Interviewer: The target is a head-tail adaptor protein from a bacteriophage, with this sequence: MNPGMLKHRIAFLQKSETVRDELGGKMPAMYSEAFKLWAAKSERPVSRRELMGEHANYVPVFFTVRRCSGAKRPDVTMRIRCKNLIYELLNISDLDNGYLEIETKLVKPL

The starting design is a 90-residue helical minibinder: MSKEEKELKKLINKALTILWEIFNDLPEDAVLAFRSKYGPKMQAGDLSDKDLEEFKKMVKNDPKVYKKYKGKFPKLRKLQKKIRKVKKKQ

Where does it sit on the target?

Designer: Its first two helices cover target Trp38, Leu6 and Pro3, a nonpolar patch bordered by positively charged Arg9, Arg66 and Lys72. All structures and binding effects here are computed and await experimental testing.

Interviewer: Does the mutant with Asn24→Gly and Val31→Leu retain less affinity than the start?

Designer: Yes, far less is predicted. In helix 1, binder Asn24 hydrogen-bonds with target Arg9, Lys72 and the Trp38 backbone; in helix 2, Val31 leans against that tryptophan. The mutant cannot be placed reliably. Glycine may loosen the helix, or leucine may crowd the ring.

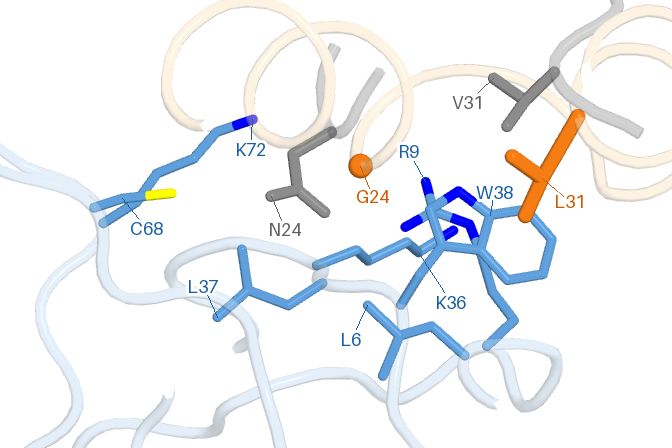
Asn24→Gly and Val31→Leu near target Arg9, Trp38 and Lys72, with old side chains gray, new ones orange and target residues blue. In every panel, a dashed line is a polar contact in that particular model; only those that persist from model to model count as bonds in the text.

Interviewer: After Arg35→Phe and Gln43→Ala, does the binder attach better?

Designer: No, about as before in the model, so the start remains the running best. In helix 2, position 35 trades hydrogen bonds to the backbone of target Pro3 and Leu6 for contact with Gly4, while position 43 still touches Pro3. Those bonds seem replaceable here.

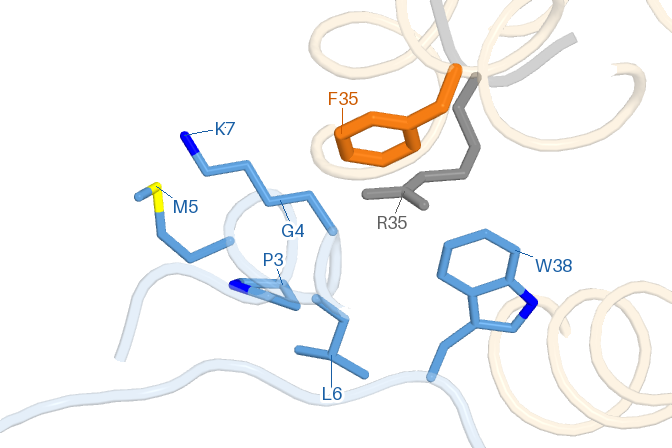
Arg35→Phe beside target Pro3, Gly4 and Leu6.

Interviewer: Would you keep or drop Leu16→Arg, Glu28→Asp and Leu32→Ile?

Designer: Either way; predicted binding hardly shifts, and the start stays. Binder Asp28 adds a salt bridge to target Arg9, Ile32 preserves contact with target Trp38, and position 16 remains peripheral. The added charge pair brings no net gain in this combination.

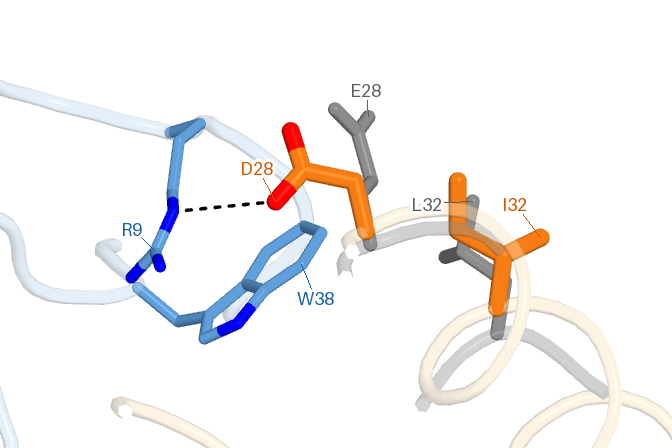
Glu28→Asp and Leu32→Ile with target Arg9 and Trp38.

Interviewer: Describe the consequence of Trp20→Tyr with Glu21→Asp.

Designer: Improvement, as predicted, making this the running best. Both sit in helix 1. Tyrosine gives up target Pro3 but still meets Leu6, Trp38 and Arg66. The shorter aspartate keeps a hydrogen bond to target Ser69 and adds one to its backbone. Either smaller side chain could be the better fit.

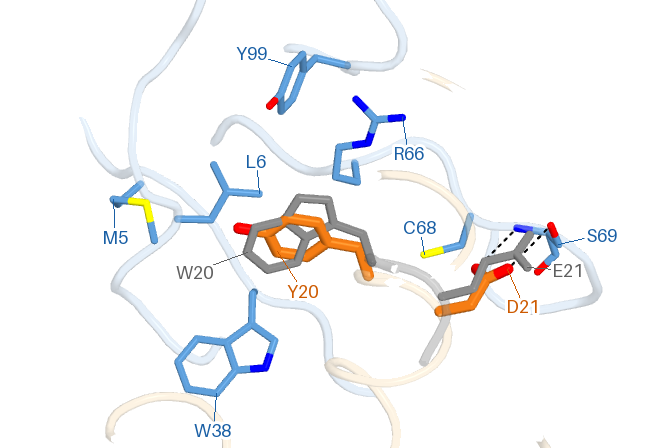
Trp20→Tyr and Glu21→Asp among target Leu6, Trp38, Arg66 and Ser69.

Interviewer: Give me a call on Tyr69→His and Lys82→Glu: keep, cut or indifferent?

Designer: Cut; computed binding worsens greatly. Neither helix 4 position holds a steady target contact before or after. Binder Asp21 loses its bonds to target Ser69, while binder Asn13 gains one to the target Asn97 backbone. The effect is presumably indirect, and the contacts leave its cause unclear.

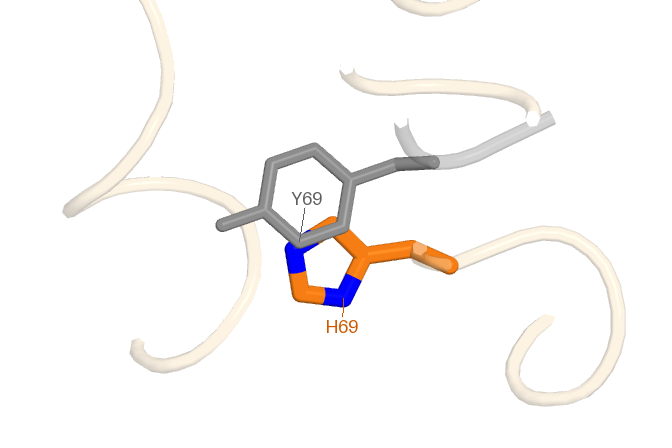
Binder replacement Tyr69→His, with no target residue close enough to draw.

Interviewer: How is binding affected by Asn13→Asp, Asn24→Tyr and Gly39→Trp?

Designer: Very negatively, the model suggests. Asp13 forms a salt bridge with target Arg66, and Trp39 reaches target Pro3 and Arg66. But Tyr24 lacks asparagine's bond to the target Trp38 backbone, the binder shifts, and its Asp25 parts from target Lys72. The larger rings may force a poorer seating.

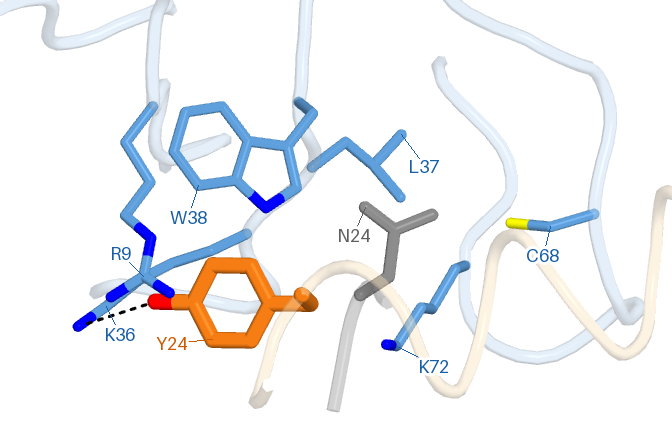
Asn24→Tyr beside target Arg9, Lys36, Leu37 and Trp38.

Interviewer: Does the mutant with Asn24→Gln, Glu28→Leu and Met42→Tyr retain less affinity than the running best?

Designer: Yes, much less is expected, and no dependable arrangement emerges. Glutamine may hold its amide too far out for the target Trp38 backbone, while leucine removes a negative charge beside target Arg9. Binder Met42 has no lasting target contact to lose.

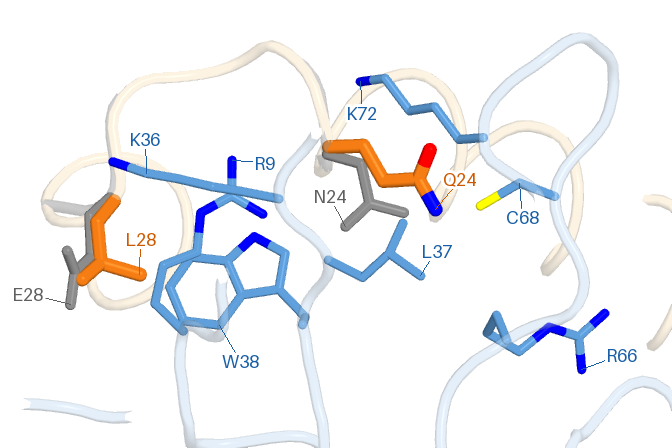
Asn24→Gln and Glu28→Leu laid onto the earlier pose, near target Arg9, Leu37 and Trp38.

Interviewer: After Thr17→Asp, Asn24→Asp and Gln80→Met, does the binder attach better?

Designer: No, it is predicted to attach far less well, with its placement uncertain. Binder Thr17 normally hydrogen-bonds to target Arg66, while Gln80 lies off the interface. Aspartate at 24 resembles asparagine in shape, but its side chain cannot donate a hydrogen bond, which may matter against the target backbone.

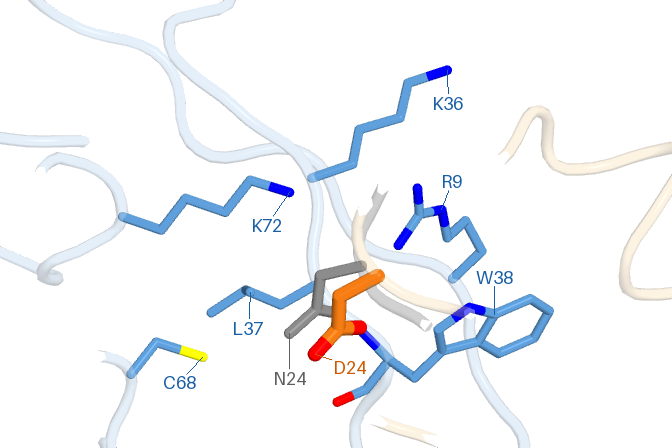
Asn24→Asp near target Arg9, Leu37, Trp38 and Lys72.

Interviewer: Would you keep or drop Asp21→Glu with Glu28→Pro?

Designer: Drop it; modelled binding suffers badly, leaving no trustworthy complex to inspect. Glutamate lengthens the side chain that bonds to target Ser69. Proline replaces one lying against target Arg9 and Trp38 and constrains the start of helix 2. Either could be responsible.

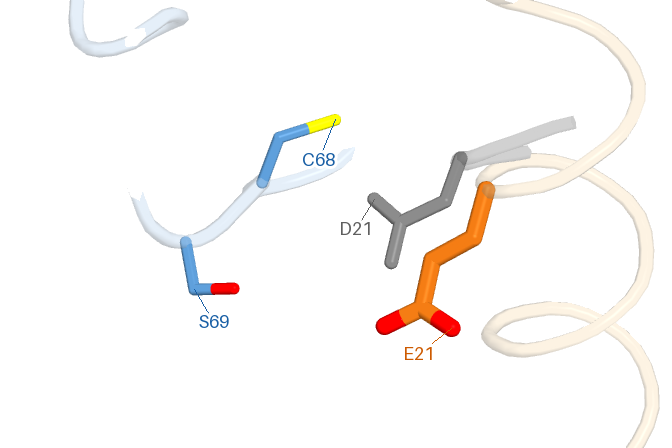
Asp21→Glu beside target Cys68 and Ser69.

Interviewer: What follows from Leu16→Glu and Phe23→Val?

Designer: Decline, by the prediction. Glu16 gains a salt bridge to target Arg66, but Val23 only grazes target Trp38, losing a backbone hydrogen bond. Binder Tyr20 also leaves that tryptophan, and Asn24 loses bonds to target Arg9 and Lys72. Valine suits helices poorly and may disturb this stretch.

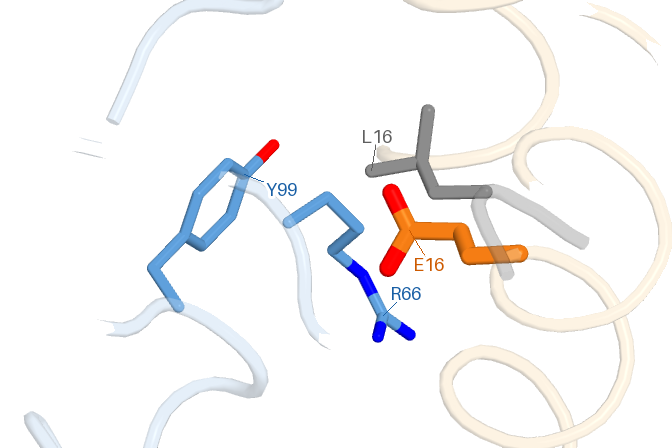
Leu16→Glu with target Arg66 and Tyr99.

Interviewer: Keep, cut or indifferent on Tyr20→Arg and Arg35→Glu?

Designer: Cut; expected binding falls steeply, and the binder finds no convincing position. In the running best, Tyr20 covers target Leu6, Trp38 and Arg66, while Arg35 meets target Met5, Trp38 and the Leu6 backbone. Arginine at 20 may repel target Arg66, and glutamate cannot donate hydrogen bonds as arginine does.

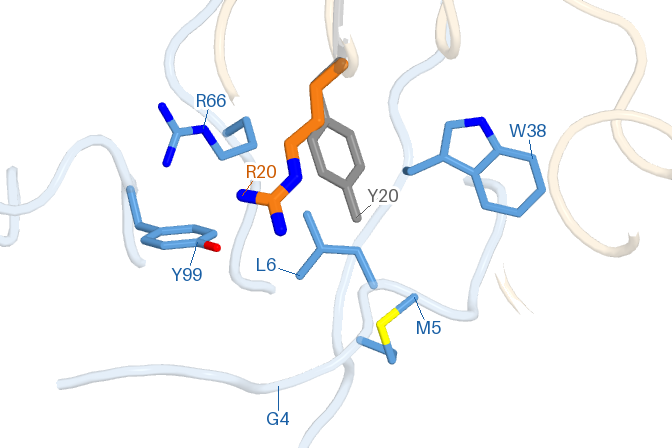
Tyr20→Arg laid onto the earlier pose, among target Leu6, Trp38 and Arg66.

Interviewer: How is binding affected by Thr17→Ile, Glu28→Asp and Leu32→Arg?

Designer: It isn't, really, in the model, so the running best stands. Helix 1 shifts, trading bonds to target Arg66 for contact with Pro3, partly through binder Ile17. Asp28 forms salt bridges with target Arg9 and Lys36, while Arg32 only brushes target Trp38. Gains and losses may cancel.

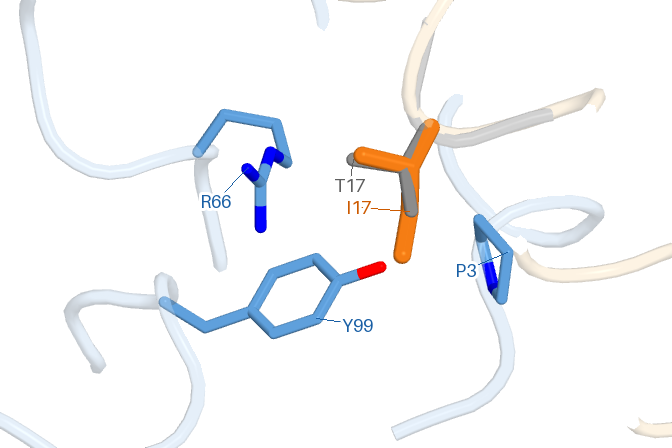
Thr17→Ile near target Pro3, Arg66 and Tyr99, with the old binder laid onto the new pose.

Interviewer: Does the mutant with Glu7→Lys, Pro27→Glu and Tyr69→His retain less affinity than the running best?

Designer: No, it is predicted to hold far more, and becomes the running best. These positions, in helix 1, a loop and helix 4, make no steady target contact before or after. Yet the binder resettles: Asn13 and Leu16 meet target Pro3, Asn13 and Thr17 lose their hydrogen bonds to target Arg66, and Thr17 rests against it instead. Removing proline might free the loop, but the contacts single out no replacement.

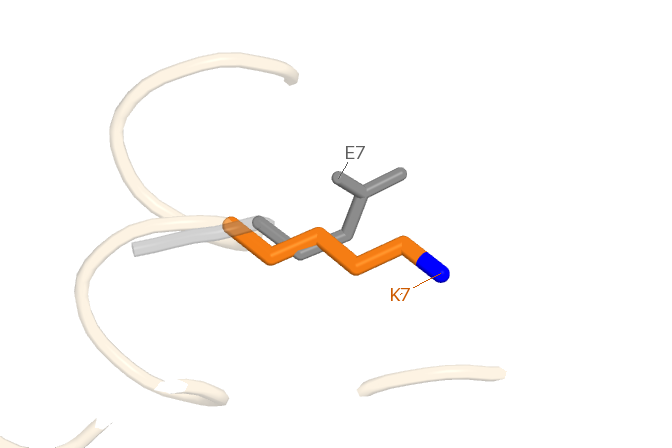
Glu7→Lys with the old binder laid onto the new pose and no target residue close enough to draw.

Interviewer: After Asn13→Thr and Glu28→Lys, does the binder attach better?

Designer: No, far less well by the computation. Position 13 still touches target Pro3, and position 28 target Arg9 and Trp38. Binder Thr17 loses packing with target Tyr99, and Gln43 its bond to target Gly4. These modest changes hardly explain the drop, though lysine beside target Arg9 suggests charge repulsion.

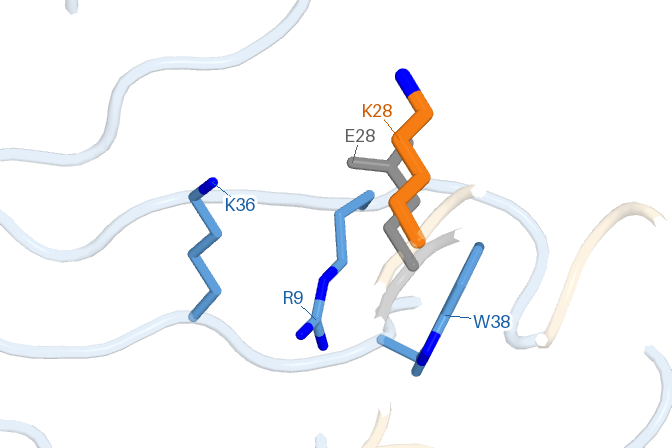
Glu28→Lys beside target Arg9, Lys36 and Trp38.

Interviewer: Would you keep or drop Tyr20→Phe, Asp21→Ala and Arg35→Ala?

Designer: Drop them; predicted binding suffers heavily. Phenylalanine lacks tyrosine's hydroxyl and loses the bond now made to the target Leu6 backbone. Ala21 gives up a salt bridge with target Arg66, Ala35 no longer reaches target Trp38, and the binder moves. Any of these losses could contribute.

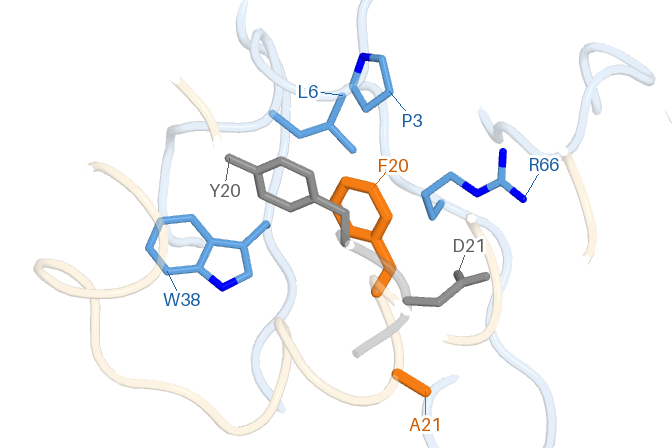
Tyr20→Phe and Asp21→Ala among target Pro3, Leu6, Trp38 and Arg66.

Interviewer: What verdict describes Thr17→Asp, Phe23→Leu and Gln43→Ala?

Designer: Decline, and a large one as modelled. Asp17 pairs with target Arg66, Leu23 retains the backbone bond to target Trp38, and Ala43 loses glutamine's bond to target Gly4. The binder shifts, and its Tyr20 loses the bond to target Leu6. The new charge pair may favor a poorer arrangement.

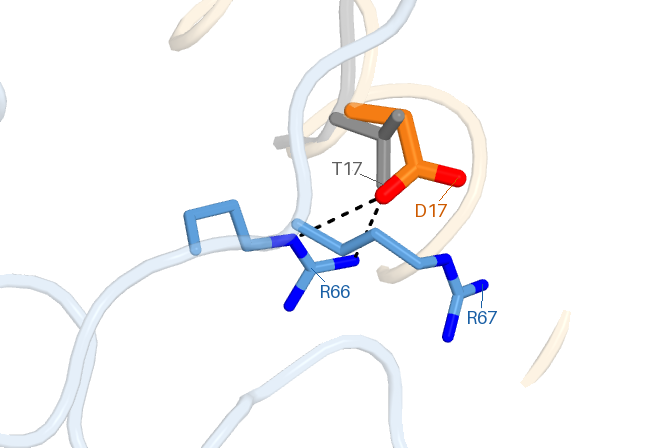
Thr17→Asp near target Arg66 and Arg67, with the old binder laid onto the new pose.

Interviewer: What is your call on Asp21→Glu with Glu28→Asp?

Designer: Cut; predicted binding worsens sharply. Glu21 leaves target Arg66 for Cys68 and Ser69, while binder Asp28 gains a salt bridge with target Arg9. Asp28 also appears in two neutral mutants, so suspicion falls on the longer side chain at 21, though no mutant isolates it.

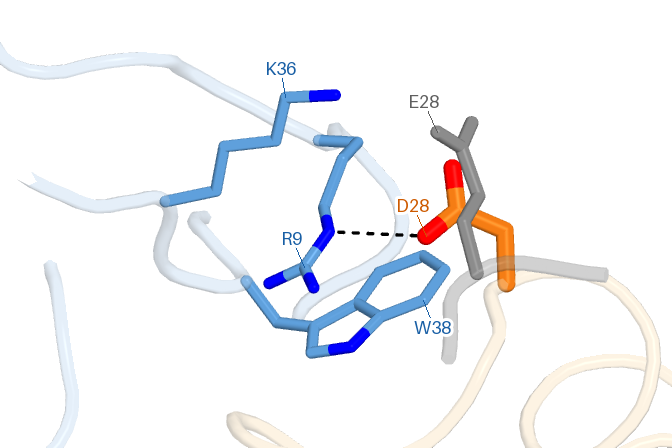
Glu28→Asp beside target Arg9, Lys36 and Trp38.

Interviewer: Which design is best overall?

Designer: The one carrying Glu7→Lys, Trp20→Tyr, Glu21→Asp, Pro27→Glu and Tyr69→His. Its interface is modelled with confidence, and it is predicted to bind far better than the start: MSKEEKKLKKLINKALTILYDIFNDLEEDAVLAFRSKYGPKMQAGDLSDKDLEEFKKMVKNDPKVYKKHKGKFPKLRKLQKKIRKVKKKQ

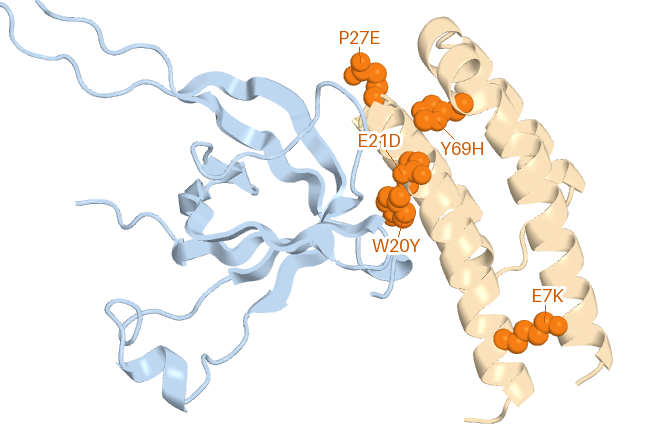
The whole final complex, with the target pale blue, the binder pale orange and side chains that differ from the start as orange spheres.

Interviewer: What does this target want from a binder?

Designer: The predictions favor surrounding target Trp38 with binder Tyr20, nonpolar Val31 and Leu32, and the long side chains of Glu28 and Arg35. They also favor hydrogen bonds to the target backbone: tyrosine at 20 reaching Leu6, asparagine at 24 reaching Trp38, and perhaps glutamine at 43 reaching Gly4. Acidic binder residues complement the rim, with Asp21 at target Arg66, Asp25 at target Lys72 and Glu28 near target Arg9. Binder Asn13 and Leu16 cover target Pro3, and Thr17 meets target Tyr99.

The predictions argue against replacing binder Asn24, lengthening Asp21 or putting positive charge at 20 or 28, although each lesson is inferred from combined replacements. Extra salt bridges do not guarantee better predicted binding, and positions outside the interface deserve attention because they may change how the binder sits.